Researcher: The target is a biotin/lipoyl-binding carrier protein from Saccharopolyspora sp. HNM0983: MAEEIRAEMVANVMSVSVTAGDRVGDGDALVLLESMKMEIPVLSEVSGTVAQVGVQAGDVVQEGDLIATVE

The starting antibody Fv is: VH: QVQLQQSGAELVRPGTSVKVSCKASGYTFTKYLMEWIKQRPGQGLEWIGVIMPLDGETNYNEKFRVKATLTADKSSSTAYMQLSSLTSDDSAVYFCARINYRYWGQGTLVTVSA VL: DIVMTQAAPSVPVTPGESVSISCRSSKSLLFSDGVYLLFWFLQRPGQSPQVLIYRISKLASGVPDRFSGSGSGTAFTLRISRVEAEDVGVYYCMQNFEVPFTFGSGTRLEIK

Here is the predicted structure of the unmutated complex.
């Protein structure tokens, strides 16, 4: 069952740590966001394989935007 | 259901410190930023700052950088705000609110009196 | 700091009528590509503030559609159609564009 990881706030994408096909564990960093002059890591909440990455560095995300899918 | 439950009212003397708590339930505490807001009677709302509970990173309104210290305890899902060197200007209701402000604590009245 | 101005400290209204509440910012709140970082809150007597509108015009979950928001640049309006008794309270605008986030001074809605 695929898990979608979505943005919880308006933020800039600073970096992306994964690509499709990567294996991740629960708590592994997927992307780093910037908001409020703070760096905000987005972590996987499950173990699995990254199916897609929906963002790239330099993007602006809003609440609900897809960041990544982990299967 | 998401709840933010704040600690009770405080009556304190000038020059002392006070620590207000905000206990979160009904969601993953470390996933969402927590913000703190001050409301003095008749003076509206002031943003104090924000904490990321996952790693404890903070950003403050510069007006409050010396006055307030934000911390978070992941094991108890509780955010804290400590106010130091209290003066009468610190008498207010203090709220915690989760990022995007959908959920607020009920407020904590701090009264500083000689 | 961005100054948020609500020129009217209070607005009287008869239940069932409509009212508009204005807010101005000292700086454009346009973040990117049509995204404006402007909130409206209601604080009812004895309660915490509650979000009504985010990003100028987006209704928060559970908020009736008789509330609406509009504006652009530095001028913003909250409209309440068919005002009900439960709408009594103080309405605040807030910019979420740059730290420190700042609020307007509030507009009290009063039933006359």
């Amino acid at each position: 069952m695929a898990e979608e990881i979505r943005a919880e706030m308006v933020a800039n994408v600073m970096s992306v740590s994964v690509t499709a096909g990567d294996r991740v564990g629960d708590g592994d960093a997927l992307v780093l966001l910037e908001s409020m002059k703070m760096e905000i890591p987005v972590l996987s909440e499950v173990s699995g394989t990254v199916a897609q990455v929906g963002v790239q560095a330099g993007d602006v995300v809003q609440e609900g935007d897809l960041i990544a899918t982990v299967e | 259901q998401v709840q933010l439950q704040q600690s009770g009212a405080e009556l304190v003397r000038p020059g002392t410190s006070v620590k207000v708590s905000c206990k979160a339930s009904g969601y993953t505490f470390t996933k969402y930023l927590m913000e703190w807001i001050k409301q003095r009677p008749g003076q509206g709302l002031e943003w104090i700052g924000v904490i990321m509970p996952l790693d404890g990173e903070t950003n403050y309104n510069e007006k409050f950088r010396v006055k307030a210290t934000l911390t978070a305890d992941k094991s108890s899902s509780t955010a804290y705000m400590q106010l130091s060197s209290l003066t009468s200007d610190d008498s207010a209701v203090y709220f915690c609110a989760r990022i995007n402000y959908r959920y607020w604590g009920q407020g904590t009245l701090v009264t500083v009196s000689a | 700091d961005i100054v948020m101005t609500q020129a009217a400290p209070s607005v009287p209204v008869t239940p069932g009528e409509s009212v508009s509440i204005s807010c101005r910012s000292s700086k454009s709140l346009l973040f990117s590509d049509g995204v404006y970082l402007l909130f409206w809150f209601l604080q009812r007597p004895g309660q915490s503030p509650q979000v009504l509108i985010y990003r100028i015009s987006k209704l928060a979950s559970g908020v009736p559609d008789r509330f609406s928001g509009s504006g652009s640049g530095t001028a913003f309006t909250l409209r309440i159609s068919r005002v009900e008794a439960e709408d009594v309270g103080v309405y605040y605008c807030m910019q979420n564009f740059e730290v420190p986030f700042t609020f307007g001074s509030g507009t009290r809605l009063e039933i006359k």

Where do they meet?

Modeller: The site spans the target's Glu8 to Val10, Met36 to Glu45, and Val60 to Glu63. Target Met36 lies against both antibody chains, with the heavy chain also covering Glu8 and Met38, and the light chain Val10 and Gln62. Numbering is sequential along each chain, not a standard antibody scheme. Every structure and outcome here is computed, and none has been measured.

Researcher: What do light-chain Phe31Tyr in CDR-L1 and Val99Gln in CDR-L3 do?

Modeller: They are predicted to destabilize the complex. Light-chain Phe31 packs against target Val10 and Val60, and light-chain Val99 against target Met36 and Lys37. Both mutations add polarity to hydrophobic contacts, a possible cost, but the variant has no reliable pose.

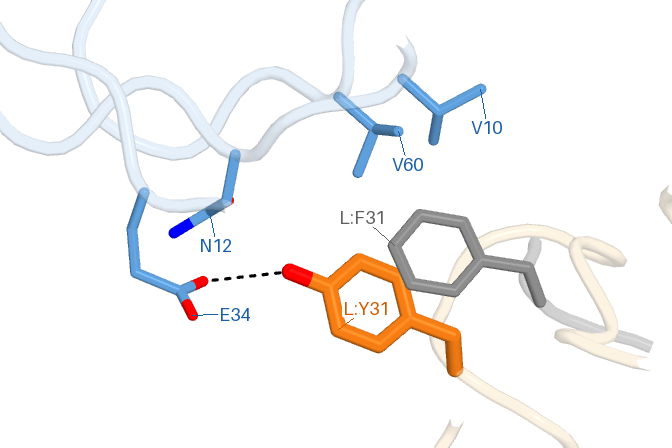
Light-chain Phe31Tyr near target Val10, Asn12, Glu34 and Val60, with the old side chain gray, the new one orange and target residues blue. The close-ups each come from a single predicted structure, whose polar contacts are dashed; some don't hold up in repeat predictions, and the text doesn't count them.

Researcher: And heavy-chain Met52Leu in CDR-H2 with light-chain Val35Met in CDR-L1?

Modeller: This pair is predicted to stabilize the complex and becomes the parent, the design that further mutations build on. Light-chain Val35 only grazes target Gln62, whereas the longer methionine packs against both Gln62 and Val10. Heavy-chain Leu52 brushes target Met38 to Pro41. The added light-chain packing is a plausible cause, though neither mutation is tested alone.

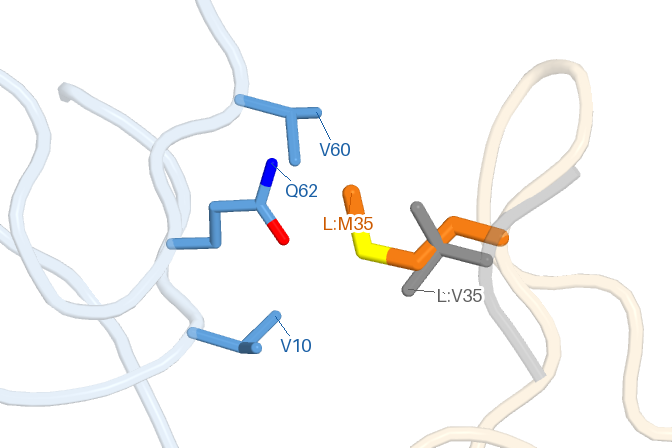
Light-chain Val35Met with target Val10, Val60 and Gln62.

Researcher: What about heavy-chain Glu57Thr in CDR-H2 with light-chain Ile56Arg in CDR-L2?

Modeller: The prediction is a less stable complex. Threonine keeps the packing on target Met38, and neither light-chain side chain holds a target contact. Elsewhere, light-chain Asp33 gains target Val60, but heavy-chain Leu54 loses target Pro41 and light-chain Met35 loses target Val10. Those hydrophobic losses may outweigh the gain.

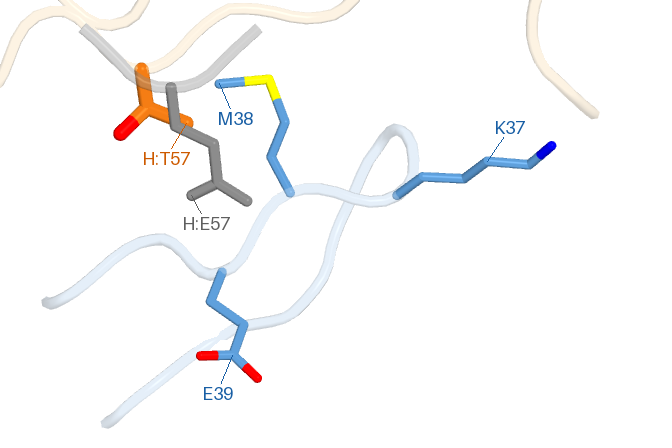
Heavy-chain Glu57Thr beside target Lys37, Met38 and Glu39.

Researcher: Suppose heavy-chain Glu57Thr comes with light-chain Asn96Gly, in CDR-L3?

Modeller: That is predicted to destabilize the complex. The packing on target Met38 persists, and light-chain position 96 has no steady target contact either way, so the contacts leave this unexplained.

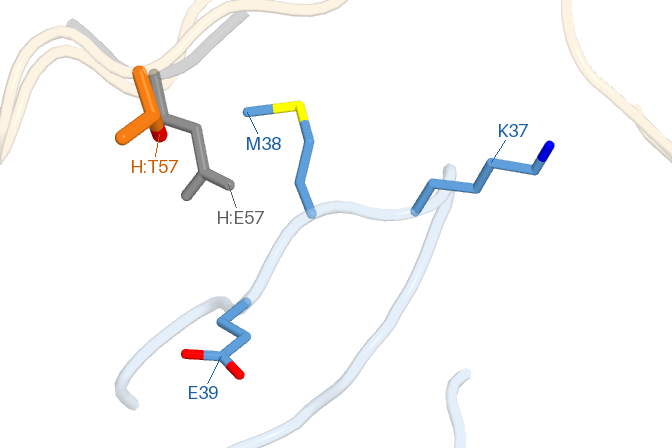
Heavy-chain Glu57Thr and target Lys37, Met38 and Glu39.

Researcher: And heavy-chain Glu57Thr with light-chain Asp33Glu, in CDR-L1?

Modeller: Predicted stability is essentially unchanged, and the parent stays. Threonine still rests on target Met38, and neither light-chain acid steadily engages the target. The heavy-chain glutamate's charge appears dispensable here.

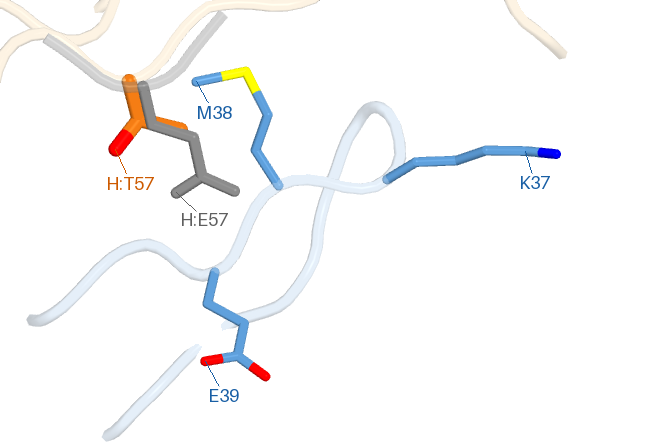
Target Lys37, Met38 and Glu39 around heavy-chain Glu57Thr.

Researcher: How does heavy-chain Asp55Leu in CDR-H2 fare with light-chain Ile56Arg?

Modeller: It is predicted to destabilize the complex. Leucine reaches target Pro41, which aspartate does not, while the arginine finds no partner. However, heavy-chain Glu57 loses target Met38 and light-chain Met35 loses target Val10. A new hydrophobic contact may not repay the loss of established ones.

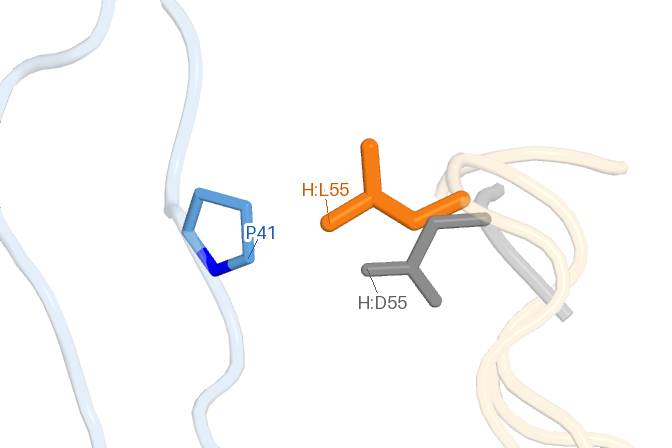
Heavy-chain Asp55Leu next to target Pro41.

Researcher: What happens with heavy-chain Thr58Ser and Asn100Met, plus light-chain Arg55Trp and Phe101Leu?

Modeller: They are predicted to destabilize the complex greatly, leaving no dependable pose. In the parent, heavy-chain Asn100 in CDR-H3 hydrogen-bonds to the backbone of target Glu8, and light-chain Arg55 in CDR-L2 to target Gln62. The replacements are unlikely to reproduce those bonds. Light-chain Phe101 in CDR-L3 also gives up its ring against target Met36, while heavy-chain Thr58 only skims target Met38.

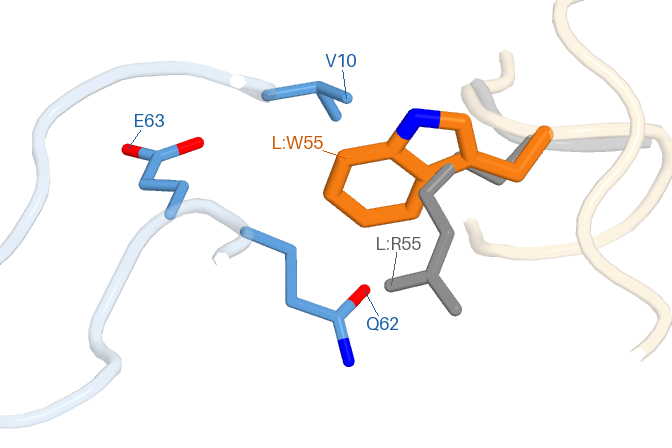
Light-chain Arg55Trp with target Val10, Gln62 and Glu63.

Researcher: What of heavy-chain Asn100Arg with light-chain Phe31Ile, Ser32Leu and Phe101Gly?

Modeller: A large destabilization is predicted, with no trustworthy pose. Arginine might suit target Glu8 and Glu63 in charge, but it is much longer than asparagine. The light chain loses the rings covering target Val10, Val60 and Met36, and gains bulk where serine grazes Val60. Any of these could contribute.

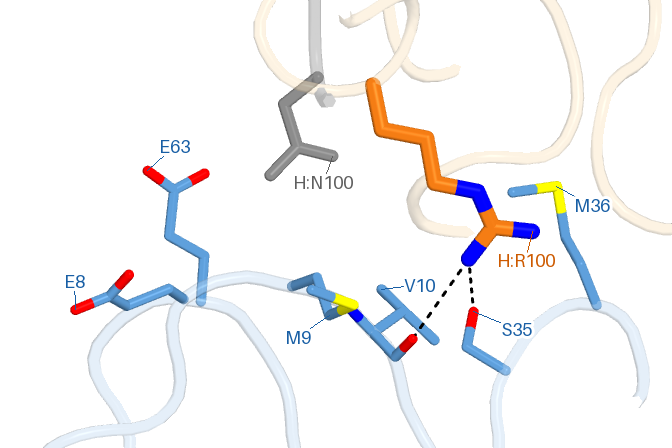
Heavy-chain Asn100Arg among target Glu8, Met9, Val10, Ser35, Met36 and Glu63.

Researcher: And Leu33Trp, Leu52Tyr, Glu57Val and Asn100His, all heavy-chain?

Modeller: These are predicted to destabilize the complex severely. Heavy-chain Leu33 in CDR-H1 nestles against target Met36, Met38 and Ile40, with heavy-chain positions 52 and 57 also beside Met38. Larger rings may crowd this patch, and histidine may disrupt the backbone bond to target Glu8, but the pose is too uncertain to tell.

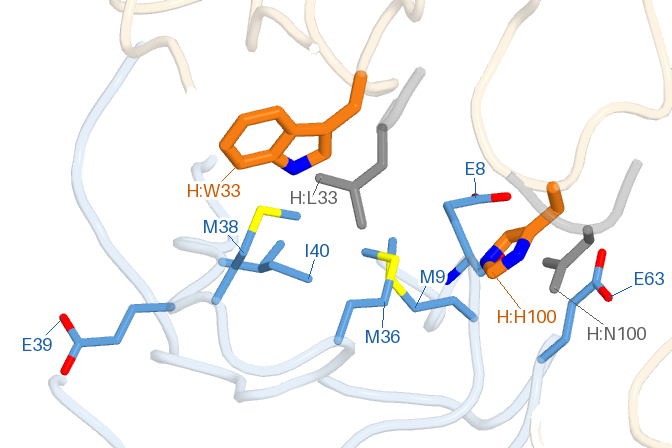
Heavy-chain Leu33Trp and Asn100His with target Glu8, Met9, Met36, Met38, Glu39, Ile40 and Glu63.

Researcher: What about heavy-chain Leu54Tyr and Asn100Tyr with light-chain Leu37Glu and Val99Met?

Modeller: The complex is predicted to be far less stable, and no clear pose emerges. Heavy-chain Leu54 in CDR-H2 normally covers target Pro41 and Leu43, and light-chain Leu37 in CDR-L1 covers target Val10. Placing a charge against that valine could be costly, as could enlarging the other contact residues.

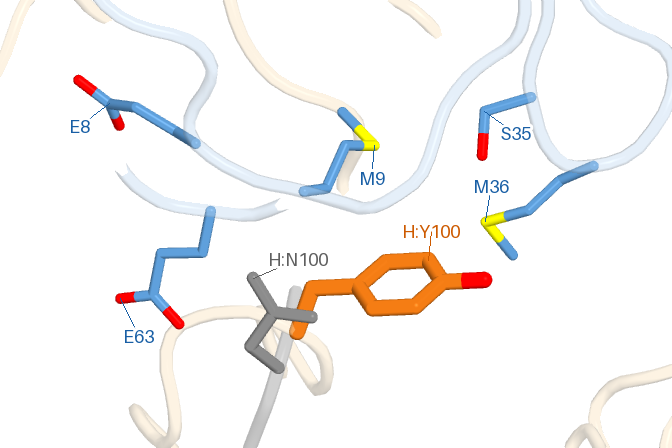
Heavy-chain Asn100Tyr near target Glu8, Met9, Ser35, Met36 and Glu63.

Researcher: How do heavy-chain Tyr32Arg in CDR-H1 and Asn59Phe in CDR-H2 perform?

Modeller: They are predicted to destabilize the complex sharply. Arginine keeps tyrosine's packing on target Glu8 and adds salt bridges to Glu8 and Glu45. Phenylalanine packs on target Lys37 and Met38 but cannot make asparagine's hydrogen bond to the Met36 backbone. Light-chain Met35 also loses target Val10, despite other gains nearby. Exposed salt bridges may be poor compensation for that bond and packing.

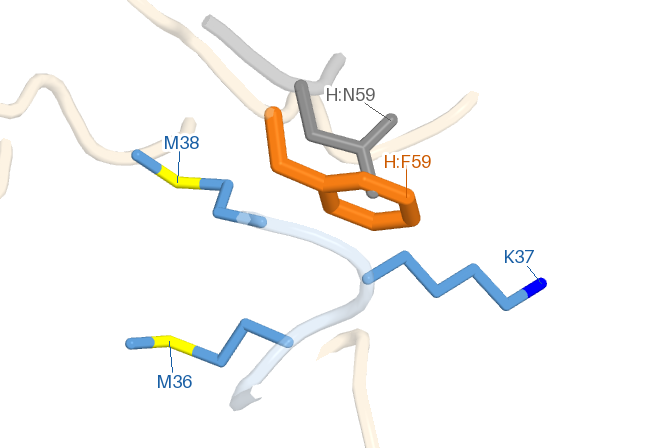
Heavy-chain Asn59Phe against target Met36, Lys37 and Met38.

Researcher: And heavy-chain Tyr32Pro with light-chain Phe31Trp?

Modeller: Strong destabilization is predicted, without a credible pose. Proline removes the ring lying on target Glu8 and may distort the loop, while tryptophan may be too large for phenylalanine's place on target Val10 and Val60.

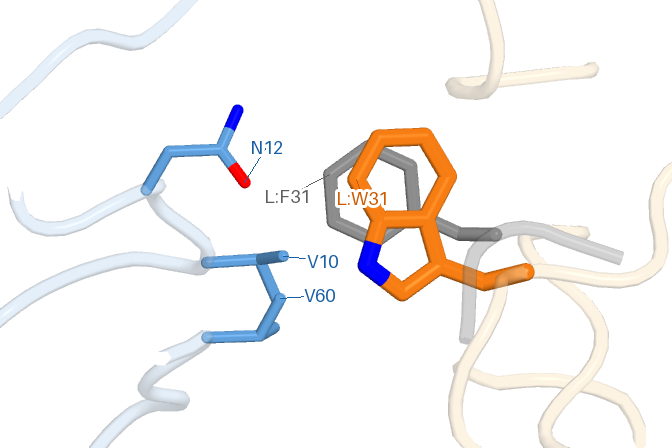
Light-chain Phe31Trp, laid onto the parent's pose, with target Val10, Asn12 and Val60.

Researcher: What do light-chain Arg55Ser and Val99Ile do?

Modeller: They are predicted to destabilize the complex. Serine loses arginine's hydrogen bond and packing with target Gln62, probably for lack of reach. Isoleucine, although larger than valine, only grazes target Met36 and loses Lys37, so extra bulk need not mean closer packing.

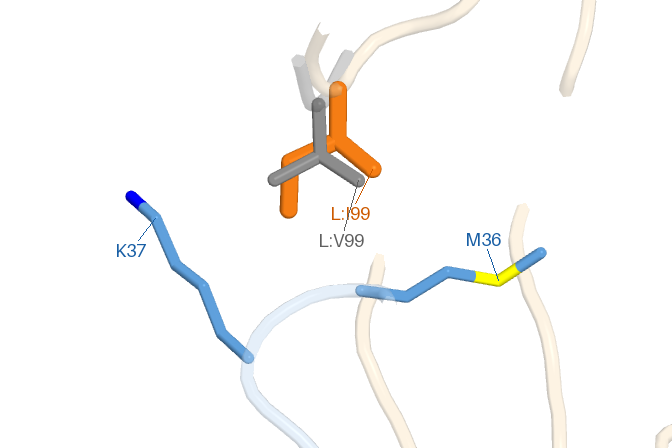
Light-chain Val99Ile beside target Met36 and Lys37.

Researcher: What about heavy-chain Glu57Thr and Ile99Gln with light-chain Asp33Glu and Lys58Asn?

Modeller: This set is predicted to stabilize the complex and becomes the parent. In CDR-H3, glutamine trades isoleucine's packing on target Met36 for light contact with Glu8 and Met9. Heavy-chain Leu33 shifts from target Met38 toward Met9, heavy-chain Thr57 now only skims Met38, and light-chain Tyr54 gains target Glu63. Neither mutated light-chain residue steadily touches the target. Since heavy-chain Glu57Thr with light-chain Asp33Glu is neutral, the gain probably involves one or both of the other mutations.

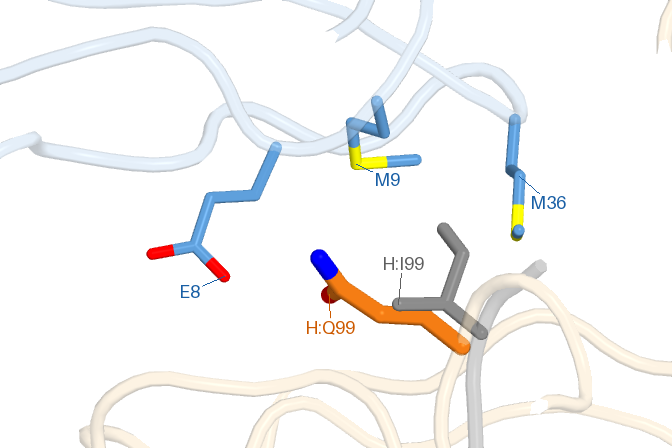
Heavy-chain Ile99Gln with target Glu8, Met9 and Met36.

Researcher: And light-chain Ile56Arg with Asn96Gly on this parent?

Modeller: Together they are predicted to stabilize the complex, and both carry forward. Neither position holds a target contact before or after, but neighbouring light-chain Arg55 gains packing on target Val10, suggesting an indirect effect. Each mutation also appears in earlier destabilizing pairs, so context seems to matter.

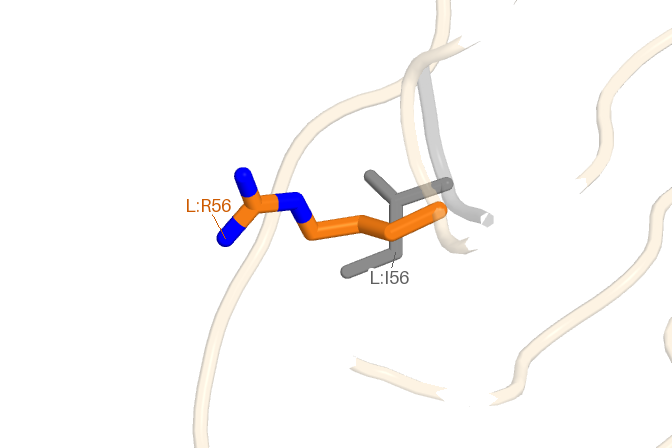
Light-chain Ile56Arg, with no target residue close enough to draw.

Researcher: What follows from heavy-chain Ile51Leu and Thr58Asp with light-chain Tyr54Trp and Arg55Asn?

Modeller: A much less stable complex is predicted. Light-chain Arg55 now packs on target Val10, hydrogen-bonds to Gln62 and forms a salt bridge with Glu63, whereas short, neutral asparagine keeps only faint contact. Tryptophan loosens the framework tyrosine's packing on target Glu63. Both mutated heavy-chain positions still skim target Met38, and heavy-chain Glu35 loses target Met36. Gains at target Glu8 and Met38 apparently cannot compensate.

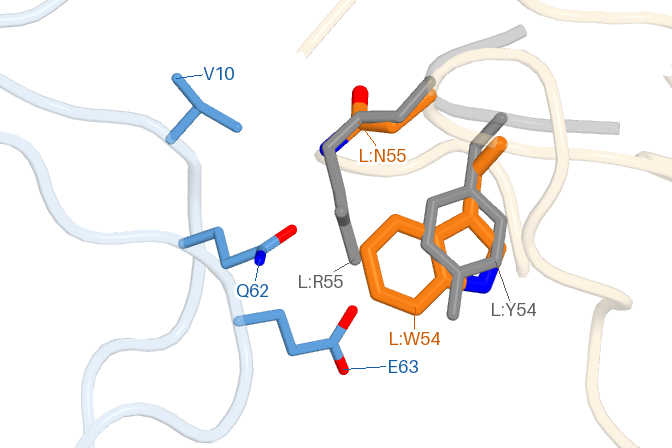
Light-chain Arg55Asn and Tyr54Trp with target Val10, Gln62 and Glu63.

Researcher: And heavy-chain Thr57Met and Asn100Lys with light-chain Leu37Glu and Arg55Leu?

Modeller: They are predicted to destabilize the complex substantially. Lysine forms a salt bridge with target Glu63 but gives up asparagine's hydrogen bonds to Glu63 and the Glu8 backbone. Leucine retains arginine's packing without its polar bonds. Glutamate puts a charge against target Val10, which light-chain Met35 no longer covers, and the new methionine merely brushes target Met38. Packing alone seems insufficient here.

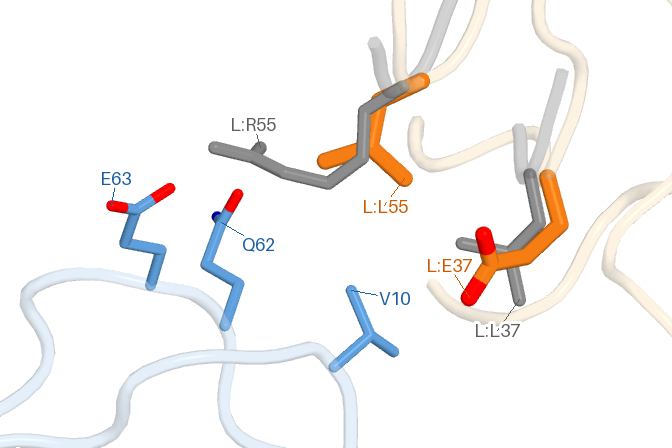
Light-chain Arg55Leu and Leu37Glu with target Val10, Gln62 and Glu63.

Researcher: What about heavy-chain Leu33Gly with light-chain Val99Ile?

Modeller: The predicted destabilization is large, and no pose is reliable. Glycine removes the side chain lying against target Met9, Met36, Met38 and Ile40, probably leaving a cavity. Isoleucine may also disturb valine's fit on target Met36 and Lys37.

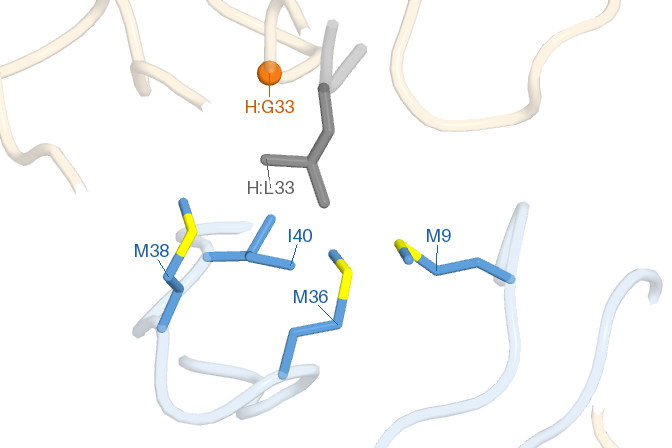
Heavy-chain Leu33Gly with target Met9, Met36, Met38 and Ile40.

Researcher: Which design comes out best?

Modeller: The parent from round 15, predicted to form a far more stable complex than the start. It carries heavy-chain Met52Leu, Glu57Thr and Ile99Gln, and light-chain Asp33Glu, Val35Met, Ile56Arg, Lys58Asn and Asn96Gly: VH: QVQLQQSGAELVRPGTSVKVSCKASGYTFTKYLMEWIKQRPGQGLEWIGVILPLDGTTNYNEKFRVKATLTADKSSSTAYMQLSSLTSDDSAVYFCARQNYRYWGQGTLVTVSA VL: DIVMTQAAPSVPVTPGESVSISCRSSKSLLFSEGMYLLFWFLQRPGQSPQVLIYRRSNLASGVPDRFSGSGSGTAFTLRISRVEAEDVGVYYCMQGFEVPFTFGSGTRLEIK

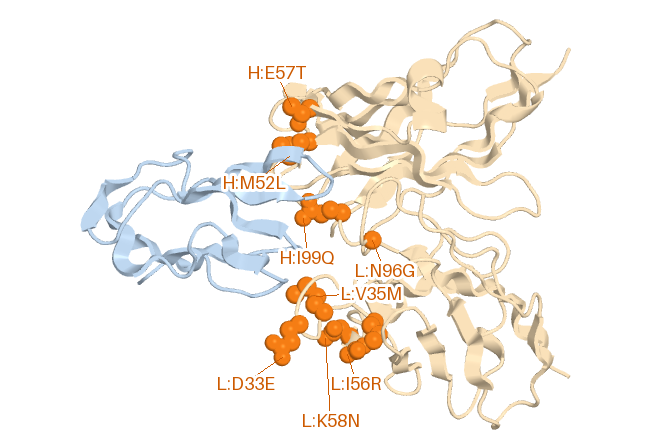
The whole final complex, with the target pale blue, the binder pale orange and side chains that differ from the start as orange spheres.

Researcher: So what does this target want from a binder?

Modeller: The predictions favor fitted hydrophobic packing bordered by specific polar bonds. Around target Met36 and Met38, that means heavy-chain Leu33 and Val50 with light-chain Val99 and Phe101. Heavy-chain Leu54 covers target Pro41 and Leu43, while light-chain Phe31, Met35 and Leu37 cover target Val10.

For polar contacts, they favor compact amides at heavy-chain Asn59 and Asn100, bonding to the target backbone, and a long cation at light-chain Arg55 for target Gln62 and Glu63. Heavy-chain Lys31 and Tyr32 meet target Glu8, with the lysine also reaching Glu45.

They disfavor enlarging or removing well-fitted side chains, uncovering target Val10 or placing charge against it, and trading backbone hydrogen bonds for salt bridges. These lessons are inferred from combined mutations, so no single mutation's effect is established.